# A helical minibinder against an Acidimicrobiales methyltransferase

The starting design was a 66-residue minibinder that laid its second and third helices against a type 11 methyltransferase from Acidimicrobiales. All structures and binding effects here were computed, not measured.

Starting binder: NEPLAREVEQLIEELIANQKDSEFKRELKGALRAFRRIKATVTDAEAEDFRDTLAIFRALARELQQ

Target, possibly one domain of the protein: MGFYANRVLPPIIDRVLSTGHIKKHRSHVVPGASGTVVELGFGTGTNLEFYDPEAVTEVLAVDPATGARNRAAARISDFARPVRWVALDGERLPLEDASVDTVVAAFTLCTIPDVEAALAEARRVLKPSGQFRYLEHGLHPDPKVAVWQRRIEPVWKVLAGGCHLTRDADELVRAAGFDLVESEHHSMPGPRFSTALYEGVAIPA

Here is the predicted structure of the unmutated complex.
Amino acid sequence: MGFYANRVLPPIIDRVLSTGHIKKHRSHVVPGASGTVVELGFGTGTNLEFYDPEAVTEVLAVDPATGARNRAAARISDFARPVRWVALDGERLPLEDASVDTVVAAFTLCTIPDVEAALAEARRVLKPSGQFRYLEHGLHPDPKVAVWQRRIEPVWKVLAGGCHLTRDADELVRAAGFDLVESEHHSMPGPRFSTALYEGVAIPA
Amino acid sequence: NEPLAREVEQLIEELIANQKDSEFKRELKGALRAFRRIKATVTDAEAEDFRDTLAIFRALARELQQ
């Protein structure tokens, strides 16, 4: 990864993903996590303030951006439970089958190159009683915006570190062998191509 | 829309000009070619959406590179 991806992009992403509107939606998804949690796309640790430390035993952090680890250090130090960096990507987790209670993904499924492999790994490591909890932007419900998303996506992927605009998180999660037990769609303020928000809770089918 | 879509094109060109990393510059040139293929059919709303996003990224990138 070059200078842009390691030094410039992470602070921009942290600023964009720490807005009050985004924090509101994190507060709908993240507090329900419990036990041993795998967080895909841990980034700078912006979800840490939303975990319930009485419910969570530890957080297993997964993120390819090693430059983000320095930016996460203060949040990790402030969190009451252990946080361990376990992998660079979610496509192959160094974890046993059925070993974790919760997998959390926030604004991550859009950037993972092999998202199907990552979701298969999430399914594999989750206990039968476990949950996959997600907060994602992606494919817009307005067909005119969806057409725009498809056309601008090649440009956007370069600028936003590989982010796909056209992924449907609900369909991806279902296809990976989950049943959706909660699914909400919201529209955030901002450029129309980036306003579609998916909130979900899923269990192994 | 020519004026707003051209403004988006110019912002991408400025990103390329300011980029030192050869691999990323090559990717940005690919992105510029992709945008040029659709430029003639971009609506005012679409161009405004992307222009405003690019301007924010450019401003933040300049601030953070100091």

Binder F24, E27, L28 and A31, on helix 2, gathered around target V158. Along helix 3, binder F50, T53, L54 and F57 covered a hydrophobic surface that included target W156 and L159. At one end, binder T41 and E46 made polar contacts with target R151.

Each mutant was built on and compared with the baseline, the best design up to that point. Residues belong to the binder unless labelled as the target's.

## 1. I56→A

The I56→A mutant was expected to bind much as the baseline did. Neither side chain made steady contact with the target from this helix 3 position, which probably explained the tolerance. The baseline kept isoleucine.

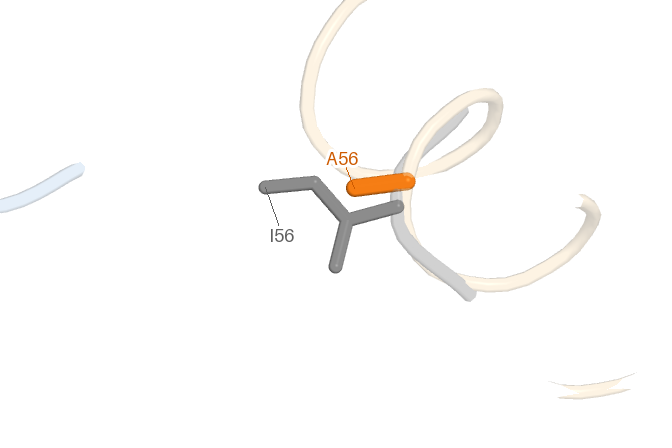
I56→A, with the old side chain gray and the new orange; target residues, blue in close-ups, are too distant to appear here. Dashes in these pictures mark polar contacts in a single prediction; the discussion ignores those that don't recur across predictions.

## 2. F57→Y

Applied to the baseline, F57→Y was modelled as binding-neutral and was not kept. Tyrosine rested against target I12 and W156, as phenylalanine had, so the added hydroxyl apparently contributed little.

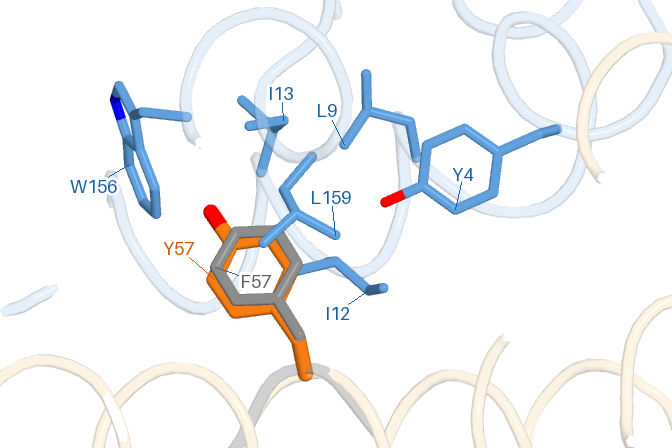
F57→Y among target Y4, I12, W156 and L159.

## 3. F24→Q and F57→H

Weaker binding was computed for F24→Q with F57→H. Position 24 retained target Y4 but lost target V158, while position 57 retained target I12 but lost target W156. Both substitutions brought polar groups to a hydrophobic surface, and either could have been responsible.

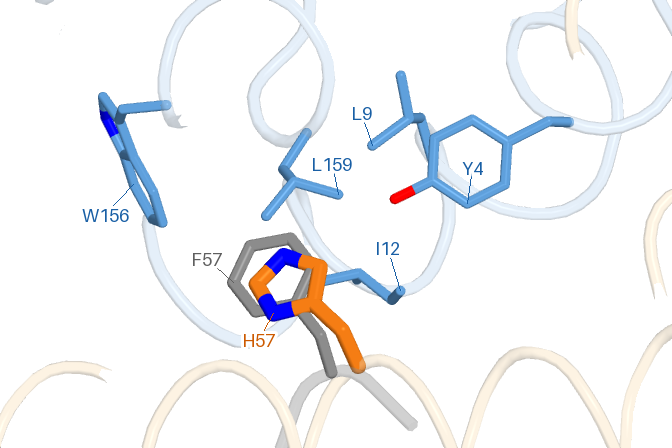
F57→H near target I12, W156 and L159.

## 4. I12→V

In binder helix 1, I12→V was predicted to be detrimental to binding. Isoleucine had only grazed target V155, and valine, one carbon smaller, made no lasting contact. So marginal a contact hardly explained the result.

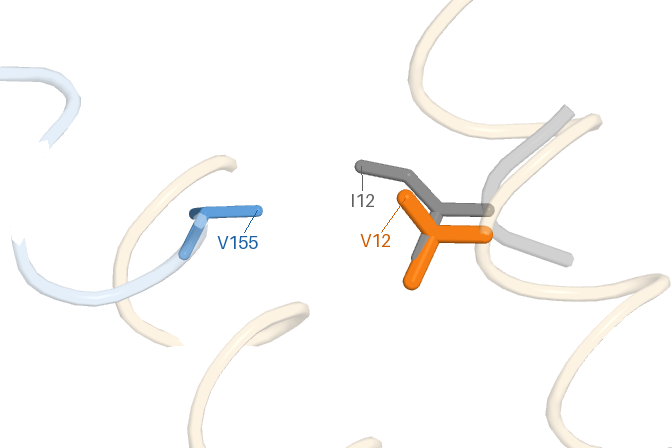
Binder I12→V beside target V155.

## 5. F35→R and L64→G

With F35→R and L64→G in place, predicted binding was weaker than for the baseline. F35 had leaned on target I152 and L64 on target P11. Arginine merely brushed target V155, and glycine target F3 and V8. Helix 1 gained contacts, but the salt bridge from E46 to target R151 disappeared. Lost hydrophobic packing or glycine's poor helix propensity may have contributed.

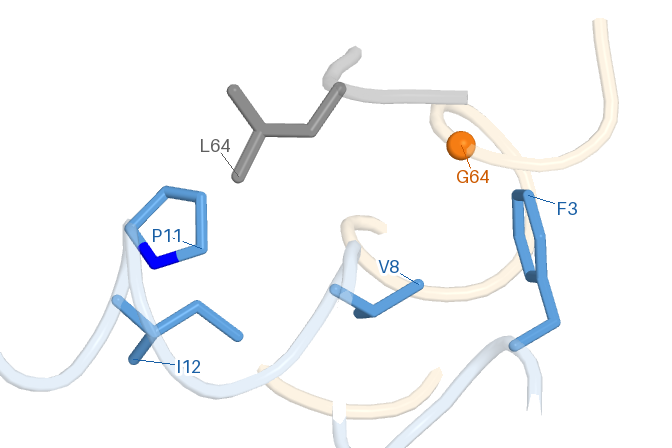
L64→G with target F3, V8, P11 and I12.

## 6. F57→N

The F57→N mutant was expected to bind far less avidly than the baseline. It could not be placed reliably on the target, so its contacts were unknown. A small polar amide was probably a poor replacement for the ring that had covered target I12 and W156.

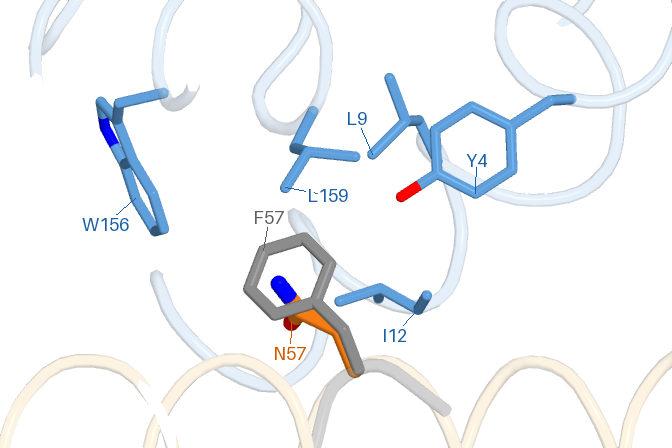
F57→N shown with target I12, W156 and L159.

## 7. F57→M

F57→M favored binding in the prediction, and this mutant became the baseline. Methionine kept the contact with target W156 and exchanged target I12 for target L159, while L64 picked up target I12. A flexible nonpolar chain seemed to suit the patch in this pose.

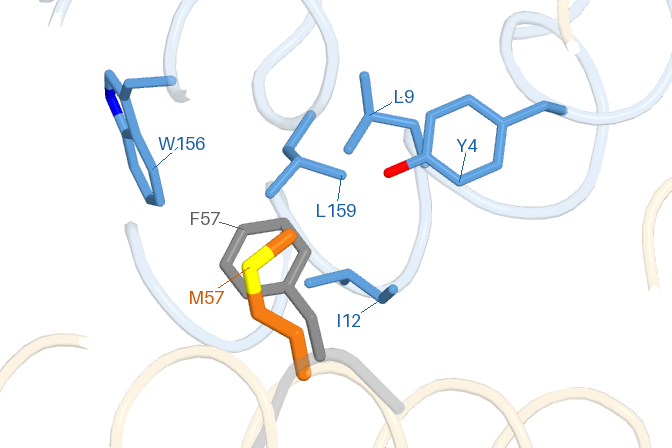
F57→M among target I12, W156 and L159.

## 8. L28→P

Much weaker binding was computed for L28→P. Leucine had pressed against target V158, whereas the mutant gave no dependable complex. Proline lacks a backbone amide hydrogen and probably distorted helix 2 where it met the target.

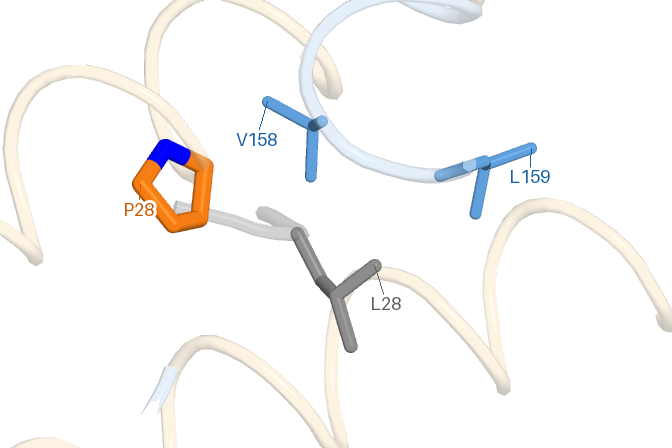
L28→P beside target V158 and L159.

## 9. F35→L and L60→Q

Together, F35→L and L60→Q were predicted to harm binding. Position 35 gave up target I152 for a glancing touch on target V155. Position 60 moved from target I12 and R15 to target V8 and P11, and I38 lost its backbone hydrogen bond to target R151. The effects of less bulk at 35 and more polarity at 60 could not be separated.

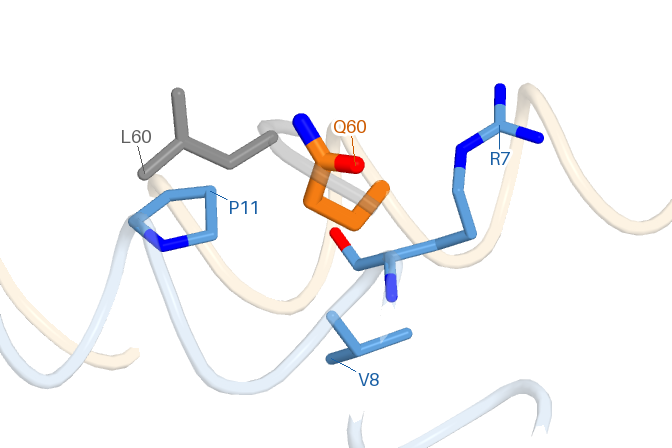
L60→Q near target R7, V8 and P11, with the old binder superimposed on the new pose.

## 10. Q19→E and I56→A

With Q19→E and I56→A in place, modelled binding was stronger, and both joined M57 in the baseline. Q19, in a loop, had made no steady target contact. Glutamate lay against target G2 and hydrogen-bonded to the backbone of target F3 and Y4, a natural role for a carboxylate. D21 also reached target G2, although E27 loosened from target V158 and M57 from target L159.

Position 56 remained out of contact. Because I56→A alone had been neutral on the starting design, Q19→E was the likelier contributor, though it was never tested separately.

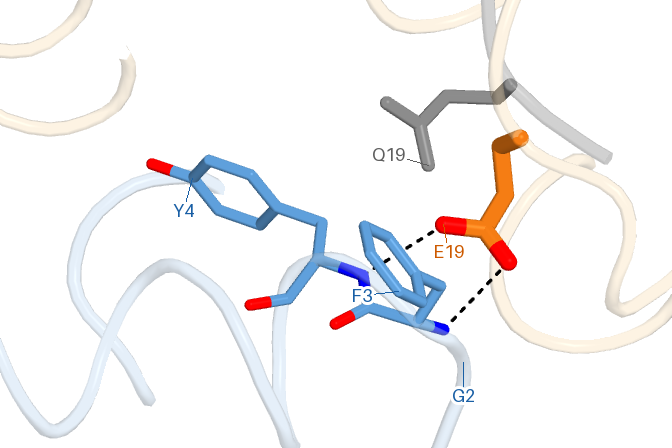
Q19→E with target G2, F3 and Y4.

## 11. E27→I and E46→Y

The mutant carrying E27→I and E46→Y was expected to bind far less avidly than the baseline. No trustworthy pose emerged. E27 had only skimmed target V158, but E46 had rested on target W148 and formed a salt bridge with target R151, which tyrosine could not reproduce. That loss was a plausible cause, though not an isolated one.

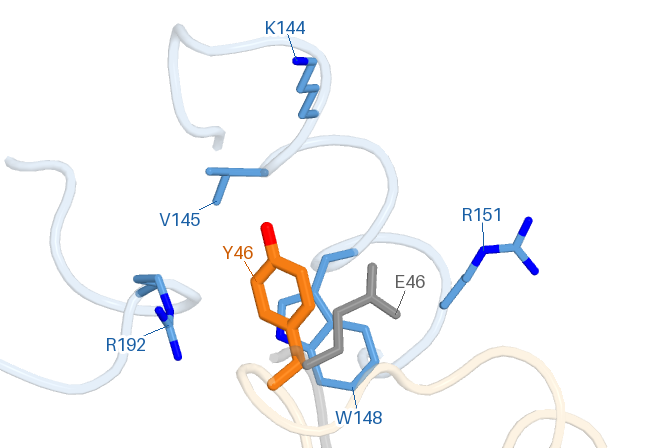
E46→Y near target W148, R151 and R192.

## 12. M57→F

Applied to this baseline, M57→F was computed to favor binding and was carried forward. Methionine had by now been touching target I12 and W156; phenylalanine met target V155, W156 and L159 as the pose shifted. E27 gained target F3 and V158, and D49 gained target W148. In exchange, D21 left target G2, F35 left target I152, and I38 lost its backbone hydrogen bond to target R151.

This reversed the substitution in mutant 7, yet both steps improved predicted binding. The preferred side chain at 57 apparently depended on the rest of the binder, which now included E19 and A56.

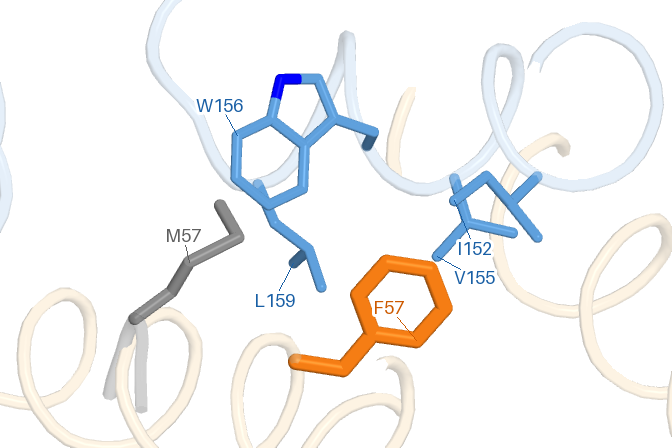
M57→F among target I152, V155, W156 and L159, with the old binder overlaid on the new pose.

## 13. T41→Q

Essentially unaltered binding was computed for T41→Q, and threonine stayed. Its hydrogen bond to target R151 gave way to a faint contact, while E27 gained target Y4. That hydrogen bond therefore seemed dispensable.

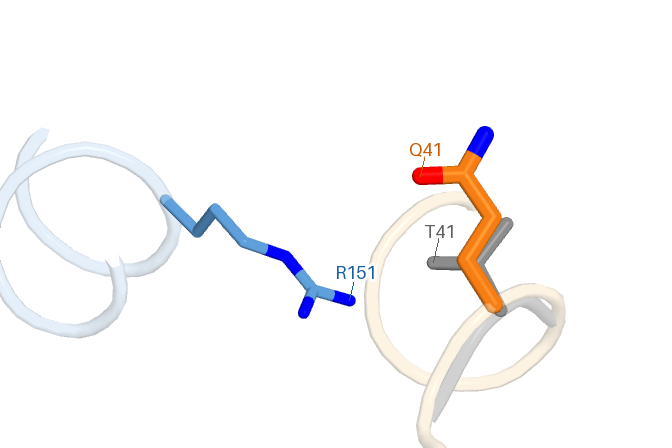
T41→Q beside target R151.

## 14. F50→Y

F50→Y was predicted to be neutral for binding and was not adopted. Both rings lay against target W148, suggesting that the site accommodated a hydroxyl without benefiting from it.

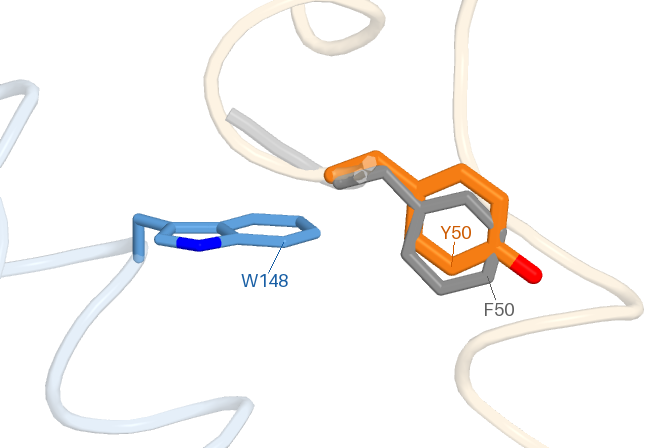
F50→Y beside target W148.

## 15. L15→F and E63→N

With L15→F and E63→N in place, predicted binding fell below the baseline's. Position 15 lost only a light touch on target L159. E63 had contacted target P11 and I12, hydrogen-bonded to the latter's backbone and formed a salt bridge with target R15. The shorter, uncharged asparagine did none of this. Those losses offered the readier explanation, although the bulkier F15 could also have mattered.

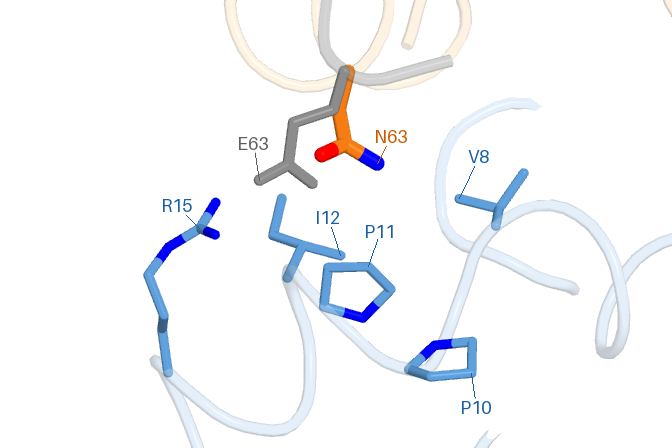
E63→N near target P11, I12 and R15.

## 16. A56→V

The A56→V mutant was expected to bind about as well as the baseline, which kept alanine. Alanine had grazed target W156 and F193. Valine settled against target F193, and I38 gained target W148, but the added packing brought no clear advantage.

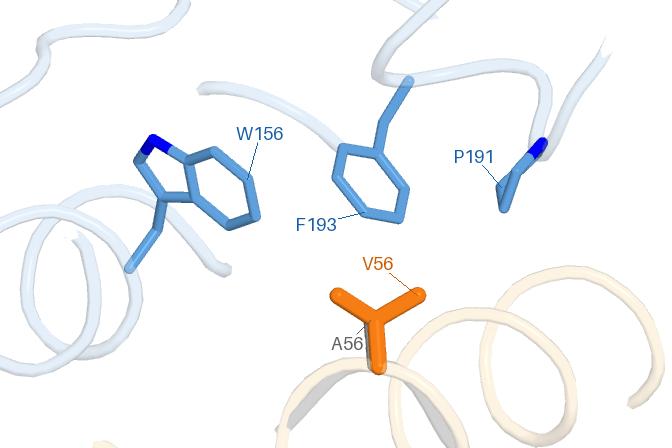
A56→V with target W156, P191 and F193.

## 17. E27→Y and V42→W

Applied together, E27→Y and V42→W strongly disfavored binding in the prediction. E27 had lain against target F3 and V158, and the loop residue V42 against target W148. The large rings may have crowded these sites, but without a reliable bound structure the cause remained open.

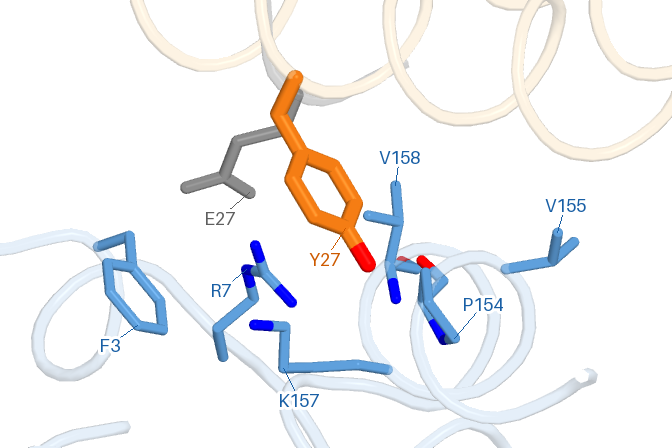
E27→Y near target F3, R7 and V158, with the mutant laid onto the earlier design's pose.

## What the target wanted from a binder

The best design was mutant 12, predicted to bind far better than the start. It differed only by Q19→E and I56→A, since position 57 had returned to phenylalanine.

Final binder: NEPLAREVEQLIEELIANEKDSEFKRELKGALRAFRRIKATVTDAEAEDFRDTLAAFRALARELQQ

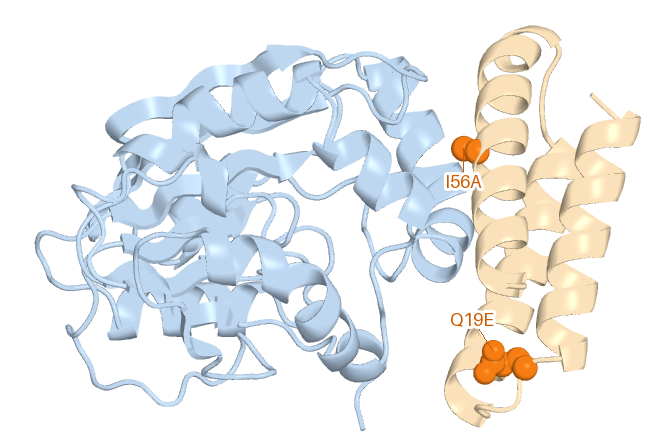
The final complex, with the target pale blue, the binder pale orange and the side chains from Q19→E and I56→A as orange spheres.

The predictions favored a hydrophobic center. In the confidently modelled final complex, F24, L28 and A31 surrounded target V158, while F57, L60 and L64 covered the patch around target W156 and L159. Position 57 called for a large, mostly nonpolar side chain, with phenylalanine or methionine preferred according to context. V42 and an aromatic ring at 50 met target W148.

Around this center, the predictions favored acidic side chains: E46 paired with target R151, D49 with target R192 and E63 with target R15, although none was tested alone. Glutamate at 19 was favored alongside alanine at 56, but its hydrogen bonds were absent from the final interface, leaving its role there uncertain.

Positions 41, 50 and 56 tolerated modest changes. The predictions argued against proline at 28, a small polar residue at 57 and shortening binder I12. They also disfavored paired substitutions that stripped hydrophobic side chains from the interface, removed a salt-bridging glutamate or placed large rings at 27 and 42.